# Tuning a nanobody against trigger factor

The nanobody covers a patch of loops and strands, mixing polar and greasy side chains, on the FKBP-type PPIase domain of Psychromonas ingrahamii trigger factor. Every structure and outcome here is computed, and none has been checked by experiment.

Target: DDQVTLDFEGSIDGEVFEGGKAEGFDIVLGSGKMIPGFEAGIVGHAAGSEFTIDVNFPEDYHAEQLKGKAVQFAIKLTKVEEQILP

Starting binder: QVQLVESGGGMVQPGGSLRLSCAASGFTFKNYYDSWVRRAPGKGPEWVSYIYSSDGSILYADSVKGRFTISRDNAKNTLYLQMNSLKPEDTALYYCARGRLGYLDRPYWGQGTQVTVSS

In silico complex, binder last:
């Protein structure tokens, strides 16, 4: 399970939304904690790559403006760090 | 061991002002949003405002635009809500919440601070 660091910019129907941009975002791939499709869309990309992924937010999502929305994330994957387990 | 603690609630006459605070502690993640959510008597939760750590952007519910101002003091890890021109319909238990955008897990919530606007 690798930790990745990425920048992202989310959009809905081509329009960026508040809070949809982040720099230096860290996640652990394989955690299962992210919305469906987010982690899977990152797997296989190398550090330094830029790509887009499409994800659908759950209807009951905790951020009101994103409930049930289809979002496109433009991603720049800046680091991939192997998790060192004891 | 994460904790959100609201304060600053109270009773105030219509047209008055209050400033709510929410002290955050024990959080280790860097990318989050903070929000104020209120629950009026007999009503479900109503979001009031969001502030995003990622890009600094701010959202307000239409019912509070122009009257309420959300802000953060990052050095104190404290969220604020400046409430001006208060109306009786603003009476509610006000909660702060901290969530992680893109994650499924529910936001962390404080216990709330009561705001009562009445003559």
């Amino acid at each position: 399970d690798d930790q990745v660091t990425l920048d992202f910019e989310g959009s809905i129907d081509g329009e960026v939304f508040e809070g949809g941009k982040a720099e230096g975002f860290d996640i652990v791939l394989g955690s299962g904690k992210m919305i469906p499709g987010f982690e899977a869309g990152i797997v296989g990309h190398a550090a330094g790559s830029e790509f887009t992924i499409d994800v659908n937010f759950p209807e009951d999502y905790h951020a009101e403006q994103l409930k049930g929305k289809a979002v496109q994330f433009a991603i720049k994957l800046t680091k991939v760090e192997e998790q060192i387990l004891p | 061991q994460v904790q959100l603690v609201e304060s600053g609630g109270g009773m105030v006459q219509p047209g008055g002002s209050l400033r709510l605070s929410c002290a955050a502690s024990g959080f280790t993640f860097k990318n989050y949003y903070d929000s104020w959510v209120r629950r009026a008597p007999g009503k479900g939760p109503e979001w009031v405002s969001y502030i995003y750590s990622s890009d600094g952007s701010i959202l307000y519910a239409d019912s509070v635009k122009g009257r309420f101002t959300i802000s953060r003091d990052n050095a104190k890890n404290t969220l604020y809500l400046q409430m001006n021109s208060l109306k009786p319909e603003d009476t509610a238990l006000y909660y702060c919440a901290r969530g992680r955008l893109g994650y499924l897990d529910r936001p962390y919530w404080g216990q709330g601070t009561q705001v009562t606007v009445s003559s």

Numbering is sequential along each chain, without antibody conventions. Residues are the binder's unless marked as the target's, and CDR1, CDR2 and CDR3 are its binding loops.

## N31->G and Y103->I

Are these swaps a good or bad idea for predicted binding?

Prediction: Bad idea; binding drops sharply. N31 in CDR1 rests on target F25, and Y103 in CDR3 lies against target F25, K33 and M34. The candidate cannot be placed reliably, perhaps because both swaps remove packing surface.

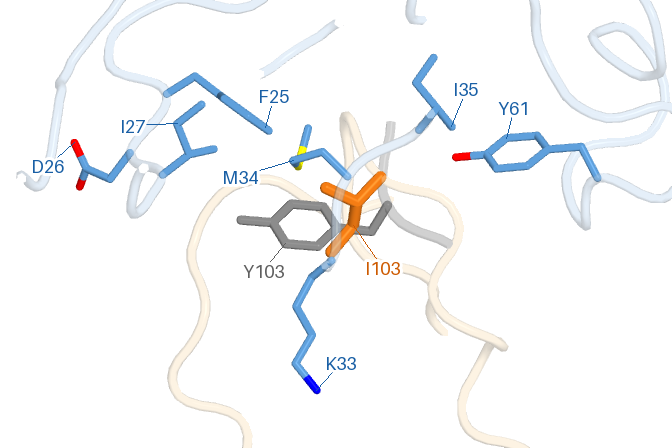
Y103->I, overlaid on the earlier pose near target F25, K33 and M34, with the old side chain gray, the new orange and target residues blue. Each close-up shows one of several predicted models, with close polar atoms joined by dashes; the text counts only contacts that most of the models share.

## Y52->F and S57->T

Which way does modelled affinity move?

Prediction: Steeply downward. In CDR2, Y52 hydrogen-bonds to target Q65, and S57 to the backbone of target G19. Phenylalanine lacks the hydroxyl and threonine adds a branch, but without a trustworthy structure, neither can be blamed.

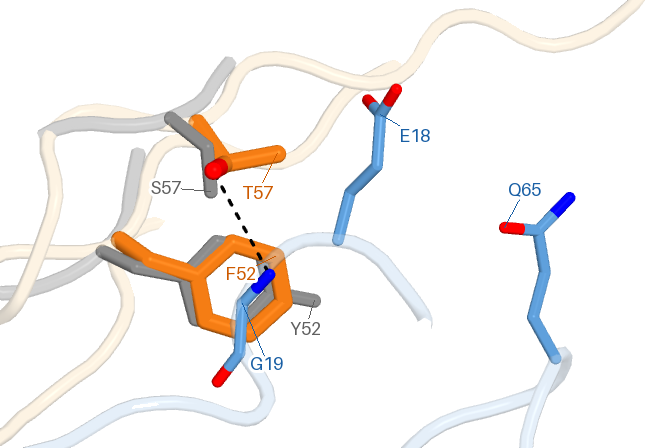
Y52->F and S57->T beside target E18, G19 and Q65.

## S57->H and R106->S

Does this pair help or hurt?

Prediction: Hurts. S57 sits against target E18 and G19, while R106 in CDR3 only grazes target H62. The new contacts are uncertain, though a rigid histidine ring may fit that loop poorly.

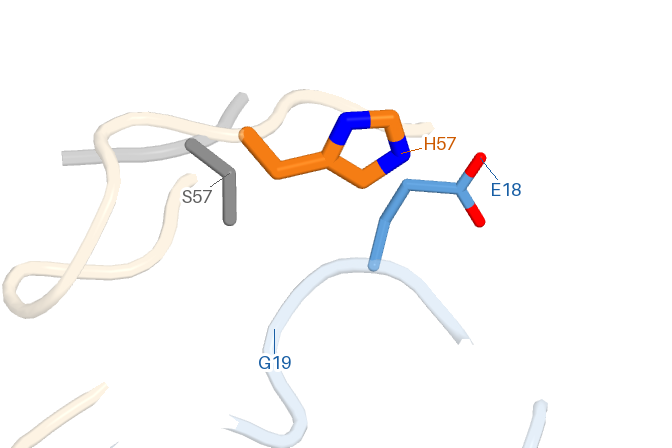
S57->H beside target E18 and G19.

## S54->E and L104->I

How is binding expected to compare with the current lead?

Prediction: Likely comparable. S54 in CDR2 hydrogen-bonds to the backbone of target K21, which E54 merely brushes. In CDR3, I104 keeps leucine's backbone bond to target K33 and its packing against target K33, M34 and I35. The starting design stays.

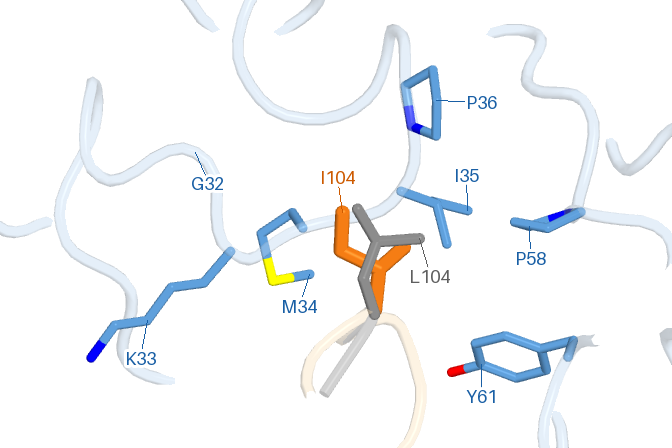
L104->I beside target K33, M34 and I35.

## Y33->L and L104->V

Are these swaps expected to strengthen binding?

Prediction: No, probably neutral. Position 33 in CDR1 trades a hydrogen bond to target H62 for contact with target A63. The smaller V104 loses target M34 but keeps the backbone bond to target K33, suggesting that several aliphatic side chains suit this spot. Neither swap is kept.

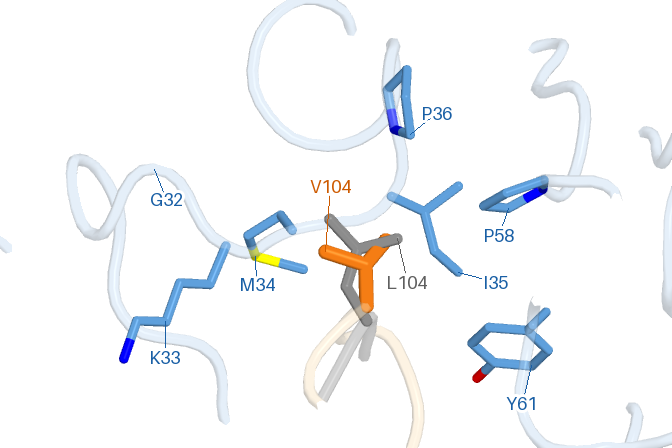
L104->V beside target K33, M34 and I35.

## D55->L and R100->S

Would you expect a stronger or weaker binder?

Prediction: Weaker. D55 in CDR2 hydrogen-bonds to the backbone of target G19, while R100 in CDR3 skims target Y61 and H62. Leucine's side chain cannot make that bond, a possible cost, although the candidate's placement is unresolved.

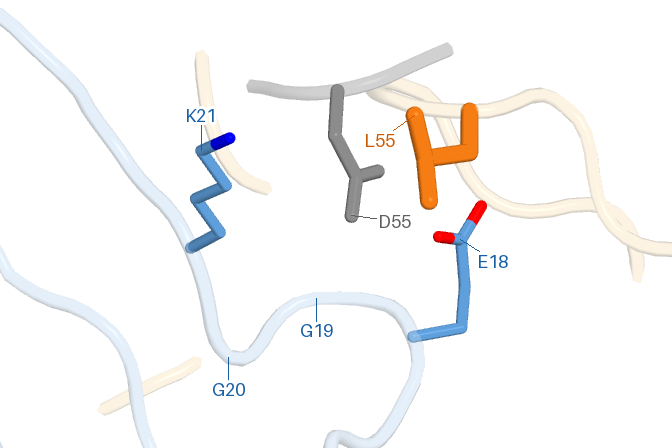
D55->L beside target E18, G19, G20 and K21.

## Y52->S and G102->N

Good idea or bad idea for modelled binding?

Prediction: Bad idea; binding falls a long way. Y52 leans on target E18 and G19, and the backbone of G102 in CDR3 bonds to target I35 and Y61. No dependable arrangement emerges. Losing the ring or putting a polar amide among greasy target residues could each cost something.

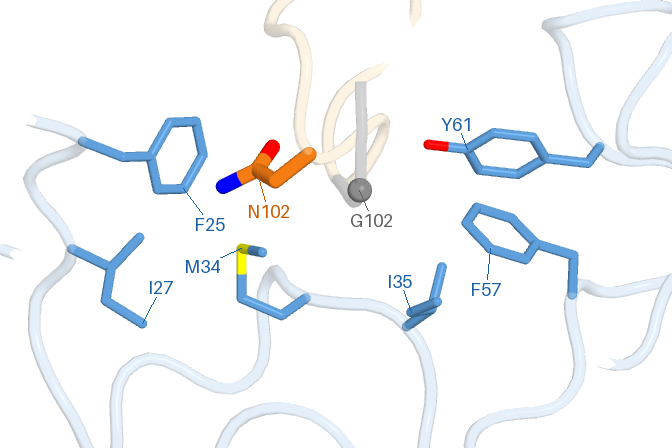
G102->N, overlaid on the earlier pose near target F25, I35 and Y61.

## Y33->R and L59->I

In which direction does predicted affinity go?

Prediction: Downward. Y33 meets target H62, and L59 in CDR2 touches target E18 and Q65. Arginine's charge or isoleucine's different branching might fit poorly, but the new contacts cannot be read.

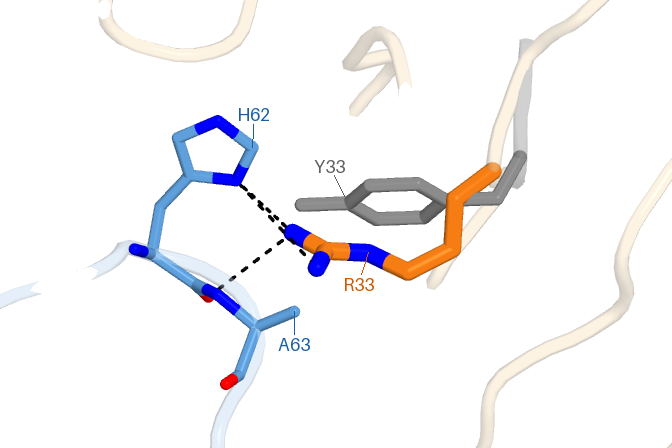
Y33->R beside target H62 and A63.

## Y52->F and R106->E

Do these swaps help or hurt?

Prediction: They help, and this candidate becomes the current lead. F52 loses the bond to target Q65 but stays against target E18 and G19, so the hydroxyl appears dispensable. E106, like arginine, hardly reaches target H62. Nearby, Y50 and D55 gain bonds to the backbones of target H62 and G20, respectively. Neither swap earns sole credit, though S57->T now looks more suspect in the earlier pairing with Y52->F.

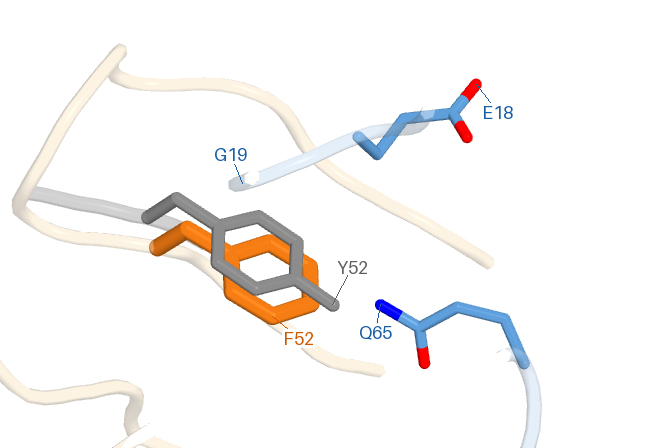
Y52->F beside target E18, G19 and Q65.

## F52->Y and D55->Y

What binding do you expect relative to the current lead?

Prediction: Likely much impaired. F52 rests on target E18 and G19, while D55 bonds to the backbones of target G19 and G20. The candidate has no reliable fit; a bulky ring at 55 may crowd that loop.

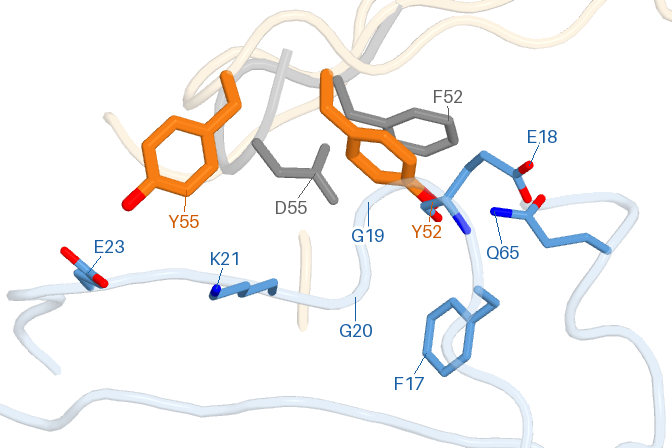
F52->Y and D55->Y, overlaid on the earlier pose near target E18, G19 and G20.

## I58->T and G102->L

Is this pair likely to strengthen modelled binding?

Prediction: Yes, likely, and both swaps join the current lead. Position 58 in CDR2 stays at the fringe of target E18. L102 keeps glycine's backbone bonds and nestles among target F8, F25, M34, F38, F57 and F73. Burying leucine in a hydrophobic pocket is a plausible explanation, although the swap is not tested alone.

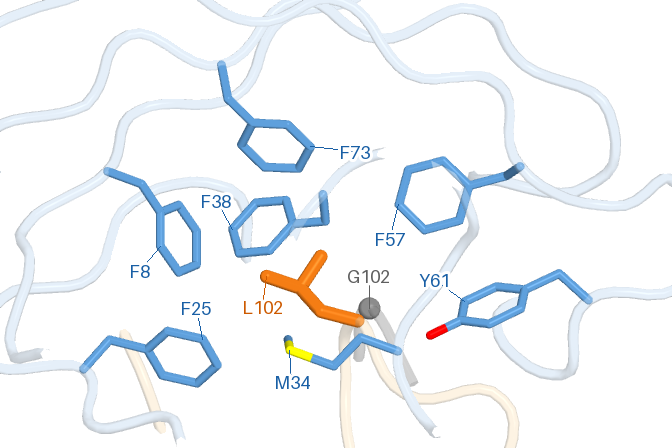
G102->L among target F8, F25, M34, F38, F57 and F73.

## R100->F and L102->N

Would you call the predicted binder stronger or weaker?

Prediction: Far weaker. R100 has only glancing contact with target Y61 and H62, whereas L102 fills the pocket. The new geometry is uncertain, but asparagine is close to leucine in size, so its polarity may be the problem.

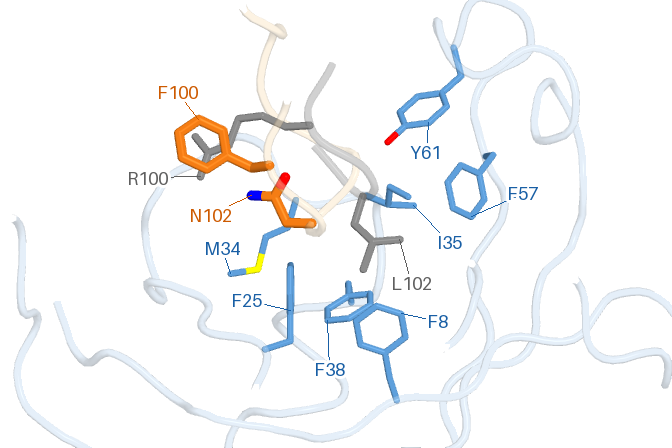
R100->F and L102->N near target F8, F38, F57 and Y61.

## S57->K and L101->D

Is this a good or bad idea for computed binding?

Prediction: Good idea; affinity rises, and both swaps enter the current lead. K57 gives up serine's bond to target G19 but stays against target E18, where opposite charges may attract. In CDR3, L101 presses on target G19, whereas D101 only brushes the surface. Y50 and framework W47 also gain contacts with target H62, so the source of the improvement remains open.

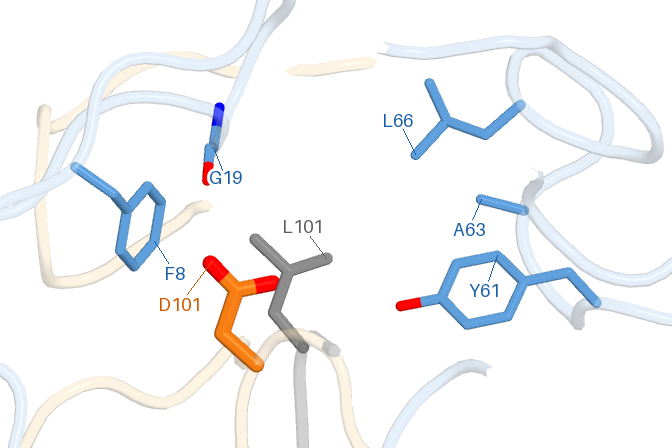
L101->D near target F8, G19 and Y61.

## Y50->F and L59->D

Where does modelled affinity head?

Prediction: Sharply downward. Y50 in CDR2 hydrogen-bonds to target H62 and A63, and L59 lies against target E18 and Q65. No convincing complex forms. Losing the hydroxyl and placing an acid beside target E18 are both plausible causes.

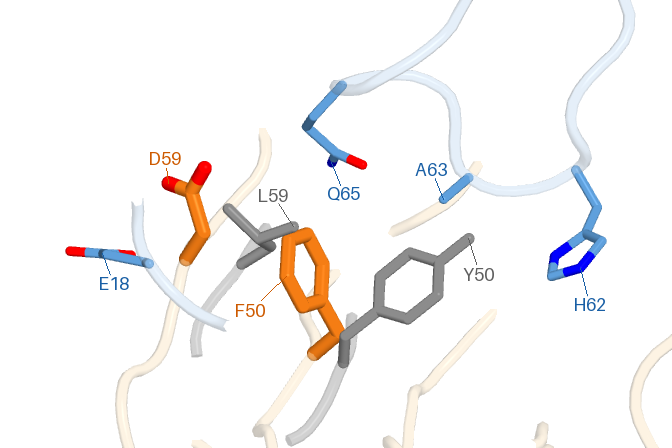
Y50->F and L59->D beside target E18, H62, A63 and Q65.

## S54->W and Y103->V

Does this combination help or hurt?

Prediction: Hurts badly. S54 sits close to target K21 and A22, while Y103 covers target I27, K33 and M34. Tryptophan may be too large or valine too small, but the candidate's position is too uncertain to tell.

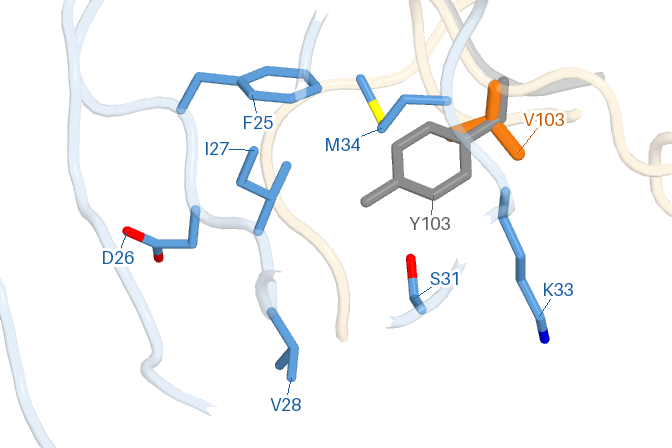
Y103->V beside target I27, K33 and M34.

## Y33->N and S54->Q

How should predicted binding compare with the current lead?

Prediction: Likely severely impaired. Y33 bonds to target H62, and S54 to target K21. Both positions tolerate other swaps in earlier candidates, and with no credible new structure, the contacts do not explain so large a loss.

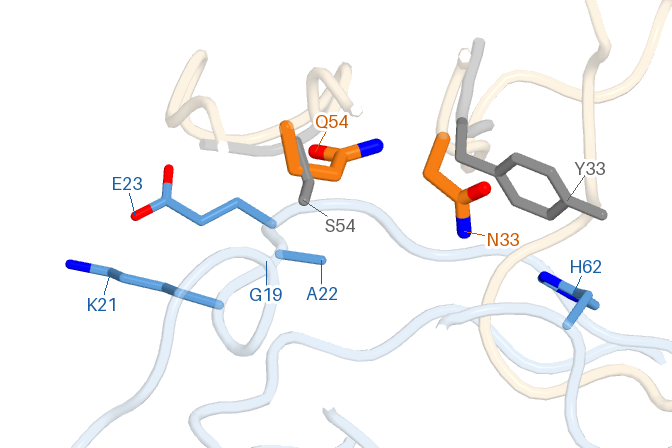
Y33->N and S54->Q near target K21, A22 and H62.

## N31->Y and F52->Y

Are these tyrosines expected to strengthen binding?

Prediction: No, they probably weaken it. Y31 keeps asparagine's contact with target F25 and adds bonds to the backbones of target E23 and G24. Y52 regains the bond to target Q65. However, W47 loses its contact with target H62 and Y50 its bonds there, which may outweigh the gains.

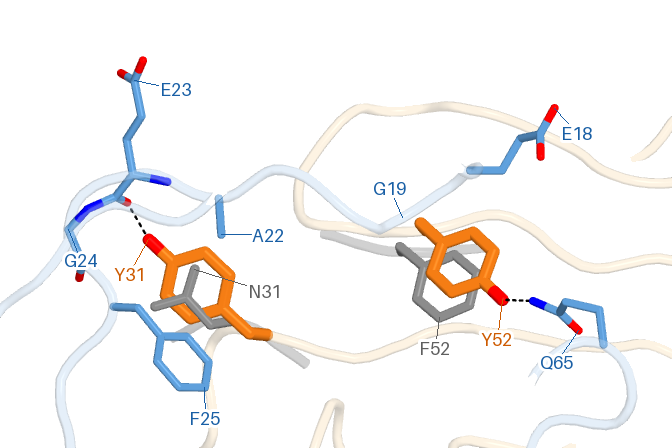
N31->Y and F52->Y beside target E23, G24, F25 and Q65.

## The resulting design

The best design carries Y52->F, S57->K, I58->T, L101->D, G102->L and R106->E. It is predicted to bind far better than the start, with moderate confidence in its interface.

Final binder: QVQLVESGGGMVQPGGSLRLSCAASGFTFKNYYDSWVRRAPGKGPEWVSYIFSSDGKTLYADSVKGRFTISRDNAKNTLYLQMNSLKPEDTALYYCARGRDLYLDEPYWGQGTQVTVSS

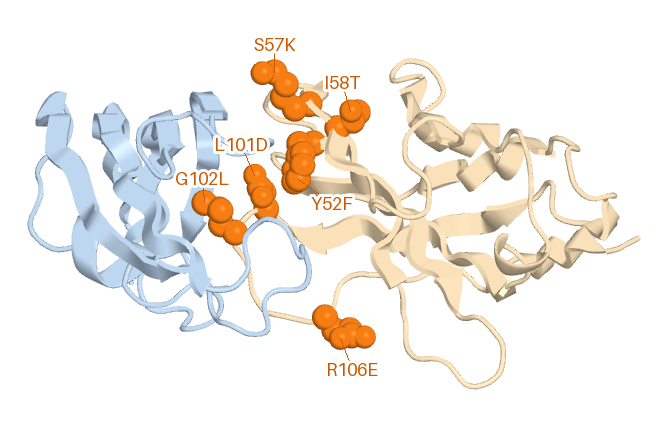
The final complex, with the target pale blue, the binder pale orange and changed side chains as orange spheres.

## What this target wants

The predictions favor a CDR3 that puts leucine at 102 among the target's phenylalanines, keeps tyrosine at 103 and holds an aliphatic residue at 104. The backbones of 102 and 104 tie this stretch to target I35 and K33.

In CDR2, they favor Y50 bonding to target H62 and A63, an aromatic ring at 52, small polar S54 and D55 along the target's backbone, and K57 and L59 beside target E18. In CDR1, N31 stays, and position 33 appears to accept tyrosine or leucine.

They disfavor candidates with asparagine at 102, branched aliphatics at 103, bulky rings at 54 or 55, or F50 together with D59. Because the swaps come in pairs, each of these preferences is an inference.